The binder covers a patch of the DUF1893 domain-containing protein from Thermotoga made of an N-terminal helix, two neighboring strands and the loop between them. Nonpolar side chains lie where helix and strands meet, with polar and charged ones around them.

Target sequence: MEKNLLRSALKIFEKKDLSLLAYSGRSIFESKDSGLKPVVELFKRFDNLEGSLVIDKMVGKAAASFLLKMKPDHIHAKVISKPALKLMNEYGQSFSYDEKIPFVLGKDGKSMCPFEKLVLEMDDPEEIIRIVLSKFTSL

Starting minibinder, 94 residues: MSDRPDPGQSLAEVRRYFDRYARRFRRLAADPGRRFDERMLDQATALAAAILATGDPELYWHFLVLHVEIGRAVSPEMAERVGRRFRAVARAAD

Every structure and outcome here is computed, and none comes from a binding experiment.

The binder's third helix supplies most of the starting interface, helped by its second and fourth helices and nearby loops. All replacements are in the binder, and each variant is compared with the baseline, the best design so far.

## Variant 1: positions 60 and 87

Q: What happens with arginine in place of Tyr60 and aspartate in place of Arg87?

A: The predicted effect is strongly negative. In the baseline, Tyr60 rests against target Asn4, while Arg87 only grazes target Glu2. The variant cannot be placed reliably on the target, and this pair alone cannot show which replacement is responsible.

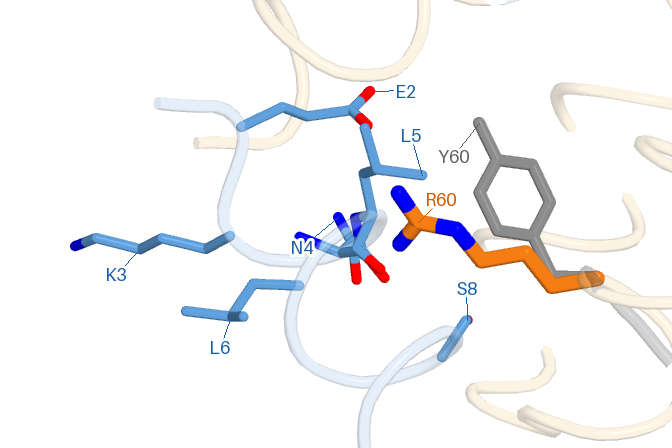
Arginine in place of Tyr60, overlaid on the earlier pose near target Glu2, Asn4 and Ser8, with the old side chain gray, the new one orange and target residues blue. Only one of the repeated predictions is pictured each time, with dashes for its possible hydrogen bonds; some don't hold up in repeat predictions, and the text doesn't count them.

## Variant 2: position 52

Q: How does phenylalanine in place of Leu52 fare?

A: It is predicted to be very harmful. Leu52, on the second helix, lies against target Asn4. With phenylalanine no dependable binding arrangement emerges, perhaps because the rigid ring needs more room.

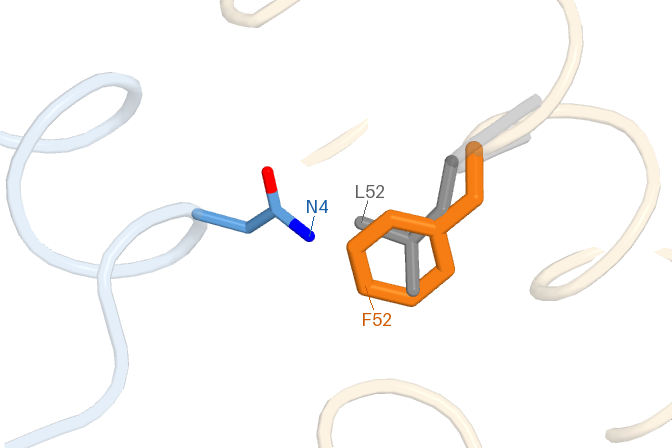
Phenylalanine in place of Leu52, beside target Asn4.

## Variant 3: position 87

Q: What does aspartate in place of Arg87 do alone?

A: It is predicted to be beneficial, and this variant becomes the baseline. Arginine only brushes target Glu2 and aspartate makes no lasting contact, so contacts do not explain the gain. The result points to Arg60 as the problem in variant 1.

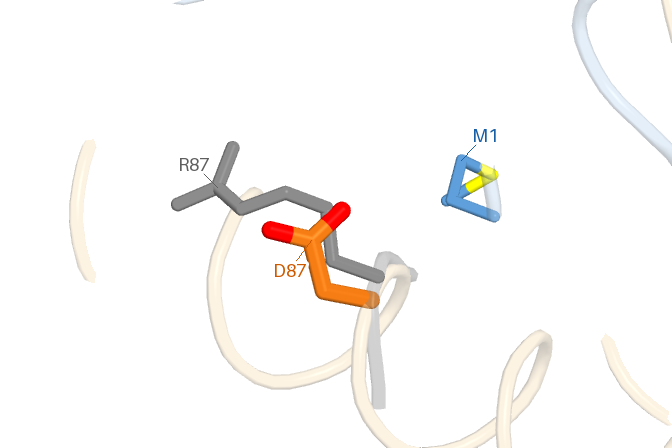
Aspartate in place of Arg87, with target Met1.

## Variant 4: position 87

Q: What about leucine in place of Asp87?

A: By the model, this variant is much less likely to bind. Where aspartate has no steady partner, leucine skims target residues including Leu5 and Tyr23. Binder Glu80 gains contact with target Arg26, but Tyr60 loses target Asn4 and Val68 loses target Gly25, suggesting an unfavorable shift of the interface.

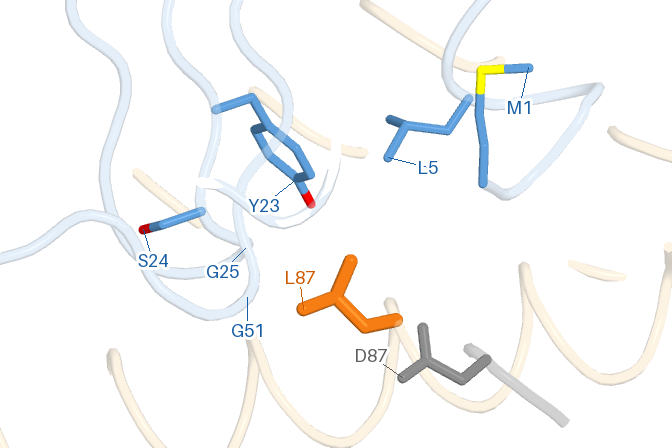
Leucine in place of Asp87, with target Leu5, Tyr23, Ser24 and Gly51.

## Variant 5: position 58

Q: What follows from tryptophan in place of Glu58?

A: The replacement is predicted to be highly deleterious. Glu58 lies against target Lys11 and forms a salt bridge with target Lys15. Tryptophan offers these lysines no negative charge, which may be why the variant has no reliable pose.

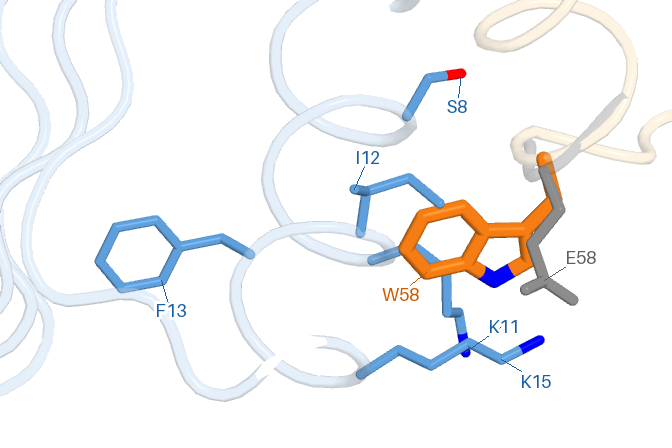
Tryptophan in place of Glu58, overlaid on the earlier pose near target Lys11 and Lys15.

## Variant 6: position 61

Q: How does the design respond to methionine in place of Trp61?

A: The predicted effect is large and negative. Trp61 spans the target's helix (Ser8, Ala9, Ile12) and strands (Leu21, Tyr23, Ile28). Methionine is also nonpolar, but probably too slim to cover that surface, and the binder's placement becomes uncertain.

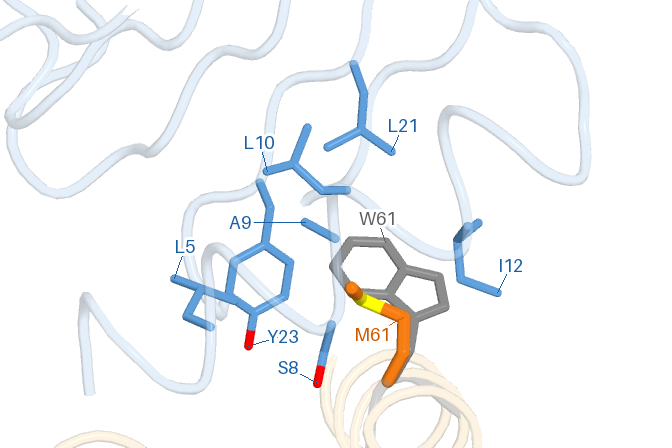
Methionine in place of Trp61, overlaid on the earlier pose near target Ser8, Ile12, Leu21 and Tyr23.

## Variant 7: position 55

Q: What comes of leucine in place of Gly55?

A: Binding becomes far less likely, by the model. The backbone of Gly55 hydrogen-bonds to target Arg7, whereas leucine keeps no steady contact. Glycine allows backbone angles that other residues resist, and this loop may need them.

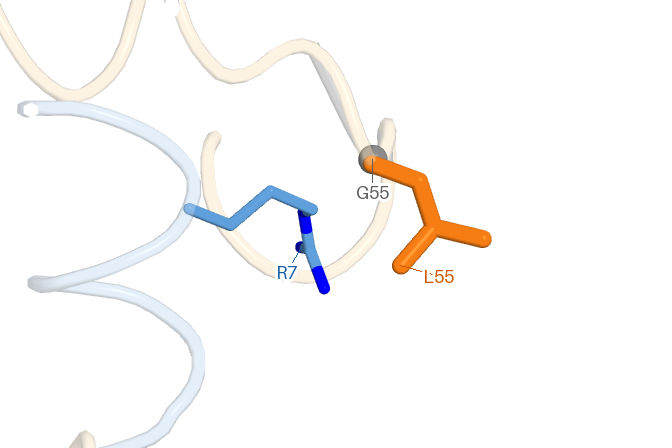
Leucine in place of Gly55, with target Arg7.

## Variant 8: positions 60 and 87

Q: What happens with leucine in place of Tyr60 and arginine in place of Asp87?

A: The pair is predicted to be harmful. Leu60 retains tyrosine's contacts with target Asn4 and Ser8. Unlike aspartate, Arg87 engages the target, with salt bridges to Glu2 and Asp73, packing against Leu5 and a hydrogen bond to the Gly51 backbone. Other contacts form too, but binder Pro57, Glu58 and Val68 lose their packing against target Arg7, Lys11 and Gly25, respectively. New contacts need not add up to a better design.

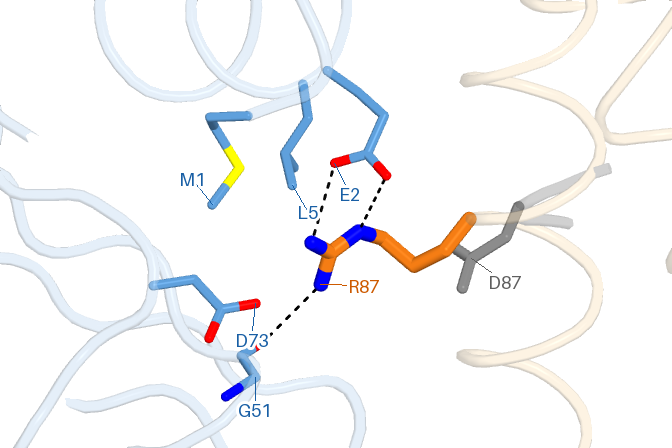
Arginine in place of Asp87, with target Glu2, Leu5, Gly51 and Asp73.

## Variant 9: positions 60 and 62

Q: And leucine in place of Tyr60 with glutamate in place of His62?

A: Together they are predicted to be strongly deleterious. Tyr60 sits against target Asn4 and Ser8, while His62 hardly reaches target Ile12. No trustworthy complex emerges, leaving each replacement's share unclear.

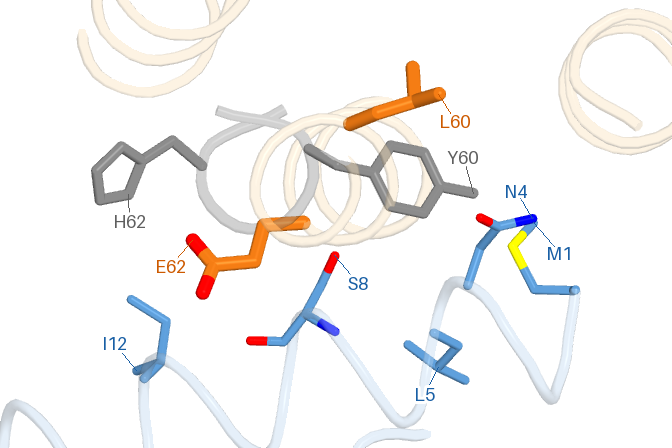
Leucine in place of Tyr60 and glutamate in place of His62, overlaid on the earlier pose near target Asn4, Ser8 and Ile12.

## Variant 10: position 60

Q: What does leucine in place of Tyr60 do by itself?

A: Its predicted effect is sharply negative. Tyrosine's fit against target Asn4 and Ser8 gives way to an uncertain pose. Leu60 could therefore account for variant 9, while Arg87 appears to cushion its cost in variant 8.

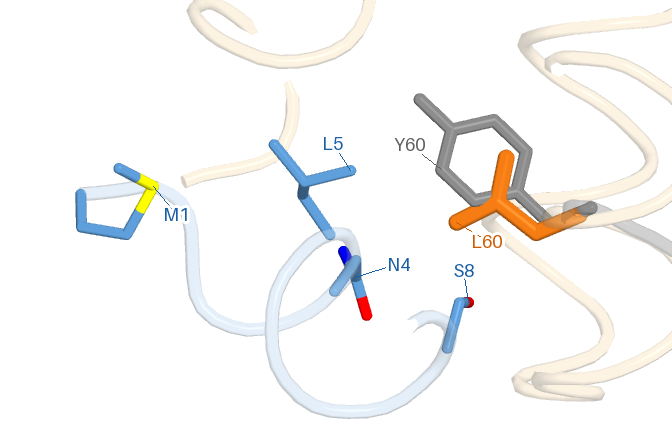
Leucine in place of Tyr60, with target Asn4, Leu5 and Ser8.

## Variant 11: positions 60 and 72

Q: How do alanine in place of Tyr60 and methionine in place of Arg72 fare?

A: The model makes this variant much less likely to bind. Alanine removes the ring that meets target Asn4 and Ser8, whereas Arg72 only skirts target Arg26, Ser27 and Ile28. The missing ring is the likelier cause of the unsettled pose, though neither replacement is tested alone.

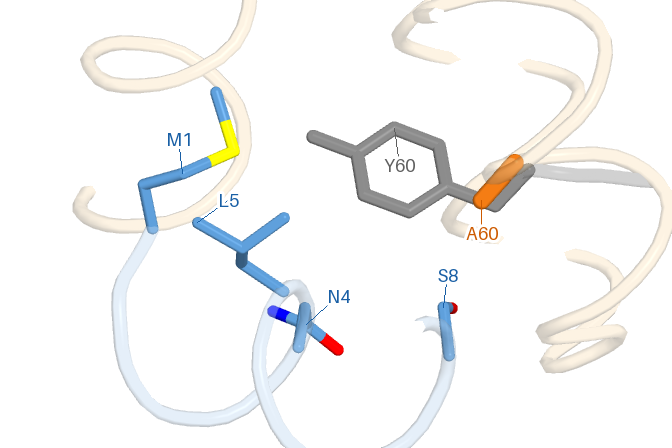
Alanine in place of Tyr60, overlaid on the earlier pose near target Asn4 and Ser8.

## Variant 12: position 57

Q: What is the effect of alanine in place of Pro57?

A: It is predicted to be very harmful. Alanine keeps the backbone hydrogen bond to target Ser8 and still touches target Ser8 and Lys11, but loses target Arg7. Binder Glu58 also stops packing against target Lys11, and a new salt bridge from Glu80 to target Arg26 does not compensate. Proline's ring may both fill space and steady the start of the third helix.

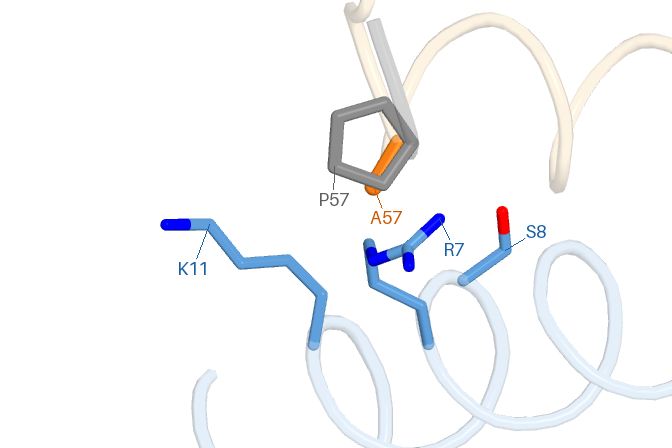
Alanine in place of Pro57, with target Arg7, Ser8 and Lys11.

## Variant 13: positions 55 and 65

Q: What results from aspartate in place of Gly55 and leucine in place of Val65?

A: A large negative effect is predicted. Asp55 trades glycine's backbone hydrogen bond to target Arg7 for a salt bridge. Leu65 touches target Ile28 as valine does, but binder Val68 loses that same partner. Loop strain or crowding could be responsible.

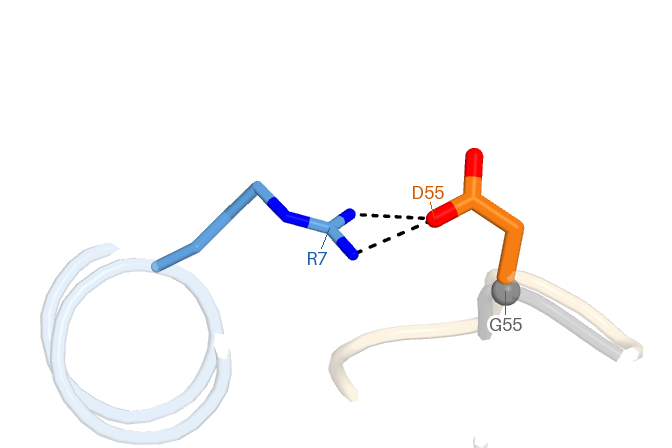
Aspartate in place of Gly55, beside target Arg7.

## Variant 14: position 60

Q: What about phenylalanine in place of Tyr60?

A: This replacement is predicted to be highly deleterious. Only the hydroxyl is removed from the side chain lying against target Asn4 and Ser8, yet no reliable pose remains. The position seems to need tyrosine's polar tip, and a ring alone does not suffice.

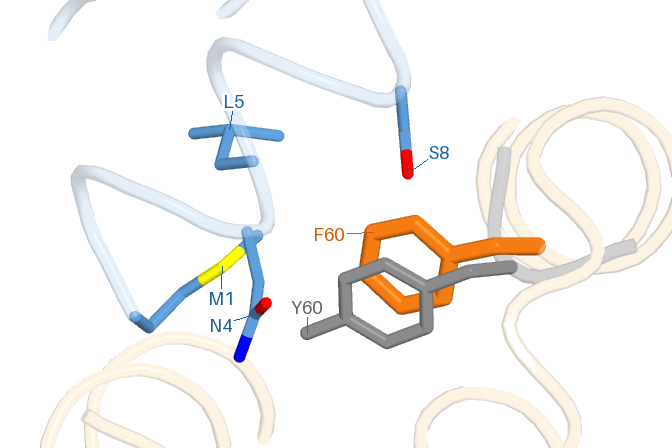
Phenylalanine in place of Tyr60, with target Asn4, Leu5 and Ser8.

## Variant 15: positions 52 and 60

Q: What happens with glutamine in place of both Leu52 and Tyr60?

A: The variant is far less likely to bind, by the model. Both original residues touch target Asn4, and Tyr60 also meets target Ser8. Glutamine can hydrogen-bond but may not reproduce their shapes. The pose is uncertain, and the two effects cannot be separated.

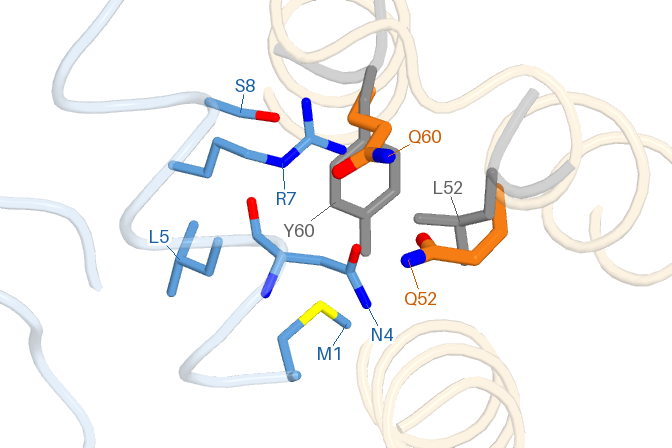
Glutamine in place of Leu52 and Tyr60, overlaid on the earlier pose near target Asn4, Arg7 and Ser8.

## Variant 16: position 90

Q: How does leucine in place of Ala90 fare?

A: The predicted effect is strongly negative. Ala90 has no lasting target contact in this baseline, so lost contacts do not explain why the variant lacks a dependable pose. A larger side chain may crowd the target's N-terminus or the binder's own helices.

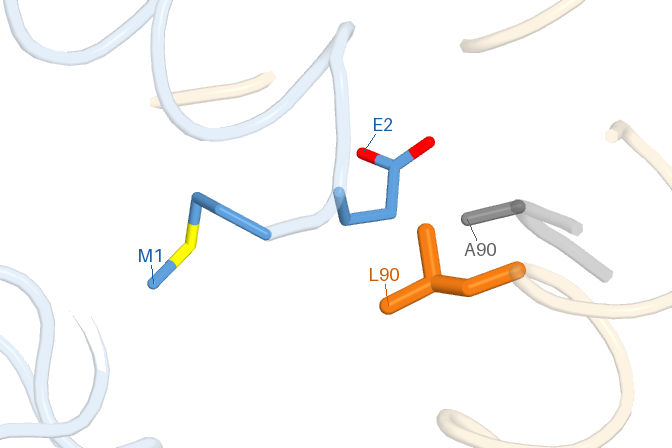
Leucine in place of Ala90, with target Met1 and Glu2.

## Variant 17: position 64

Q: What does tryptophan in place of Leu64 do?

A: It is predicted to be severely harmful. Leu64 rests on target Tyr23, and with tryptophan the binder cannot be positioned with confidence. The double ring is probably too bulky for this central spot.

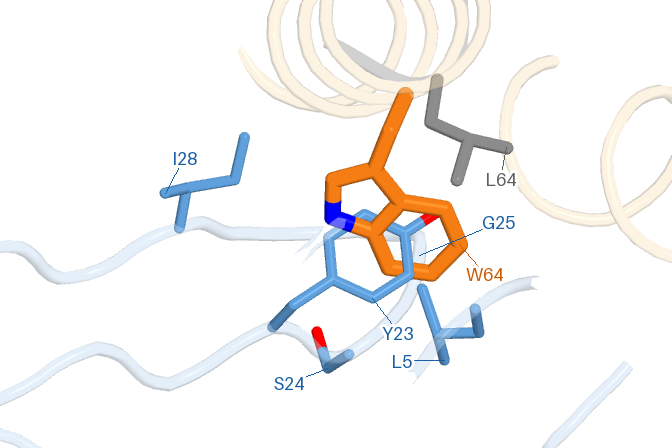
Tryptophan in place of Leu64, overlaid on the earlier pose near target Leu5, Tyr23 and Ile28.

## Variant 18: positions 6 and 28

Q: What comes of serine in place of Asp6 and phenylalanine in place of Leu28?

A: The pair is predicted to be helpful, and both replacements join Asp87 in the baseline. Neither position, one in a loop and one in the binder's first helix, holds a target contact before or after. An effect on the binder's own fold is possible, but contacts give no explanation, and neither replacement can take sole credit.

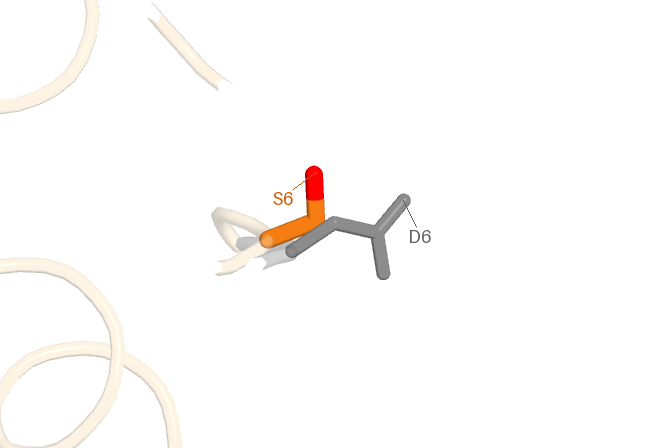
Serine in place of Asp6, with no target residue near enough to draw.

## Variant 19: position 71

Q: What follows from histidine in place of Gly71?

A: The predicted effect is positive, and the replacement is kept. Glycine has no steady partner, whereas histidine lies against target Arg26. Binder Leu64 gains contact with target Leu5 and a backbone hydrogen bond to target Tyr23, and His67 meets target Gly25, although Tyr60 stops packing against target Glu2. Histidine plausibly extends the interface while firming a helix that glycine leaves flexible.

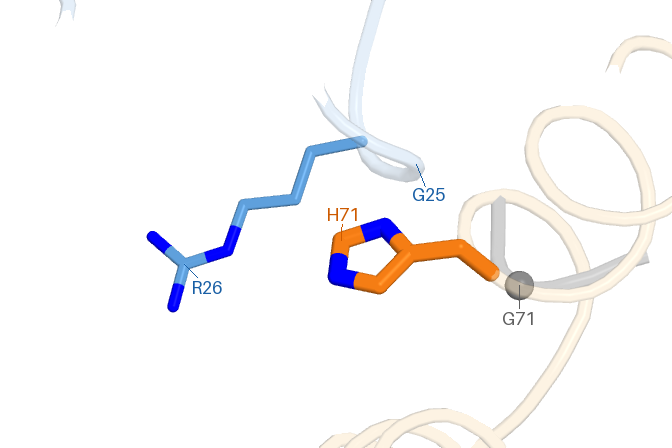
Histidine in place of Gly71, with target Gly25 and Arg26.

## What the target wants

The best design overall is variant 19, carrying serine in place of Asp6, phenylalanine in place of Leu28, histidine in place of Gly71 and aspartate in place of Arg87. By the model, it is much more likely to bind than the starting design, and its interface is predicted with confidence.

Final sequence: MSDRPSPGQSLAEVRRYFDRYARRFRRFAADPGRRFDERMLDQATALAAAILATGDPELYWHFLVLHVEIHRAVSPEMAERVGRRFDAVARAAD

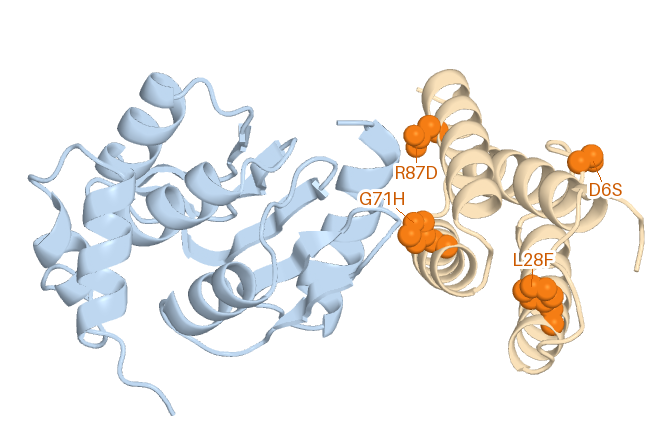
The final complex, with the target pale blue, the binder pale orange and side chains that differ from the start as orange spheres.

The predictions favor a nonpolar center on the binder's third helix: broad Trp61 across the target's helix and strands, medium-sized Leu64 against target Leu5 and Tyr23, and compact Val65 and Val68 at target Ile28. The valines are supported mainly by their contacts, since neither is replaced alone. His71 extends this surface to target Arg26.

Along the target's helix, they favor Leu52 against target Asn4, Gly55 and Pro57 for backbone hydrogen bonds to target Arg7 and Ser8, and acidic Glu58 beside target Lys11 and Lys15. Tyrosine is preferred at position 60 over every alternative tried, and in the final model it hydrogen-bonds to target Glu2. Aspartate is the favored residue at 87 when Tyr60 is present, and Ser6 with Phe28 helps as a pair, all without steady target contacts.

The predictions argue against extra bulk at binder positions 52, 55, 64 and 90, leucine at 87, trimming Pro57, Tyr60 or Trp61, and exchanging the charge of Glu58 for a large ring. They also give no support to gaining new salt bridges at the expense of established packing.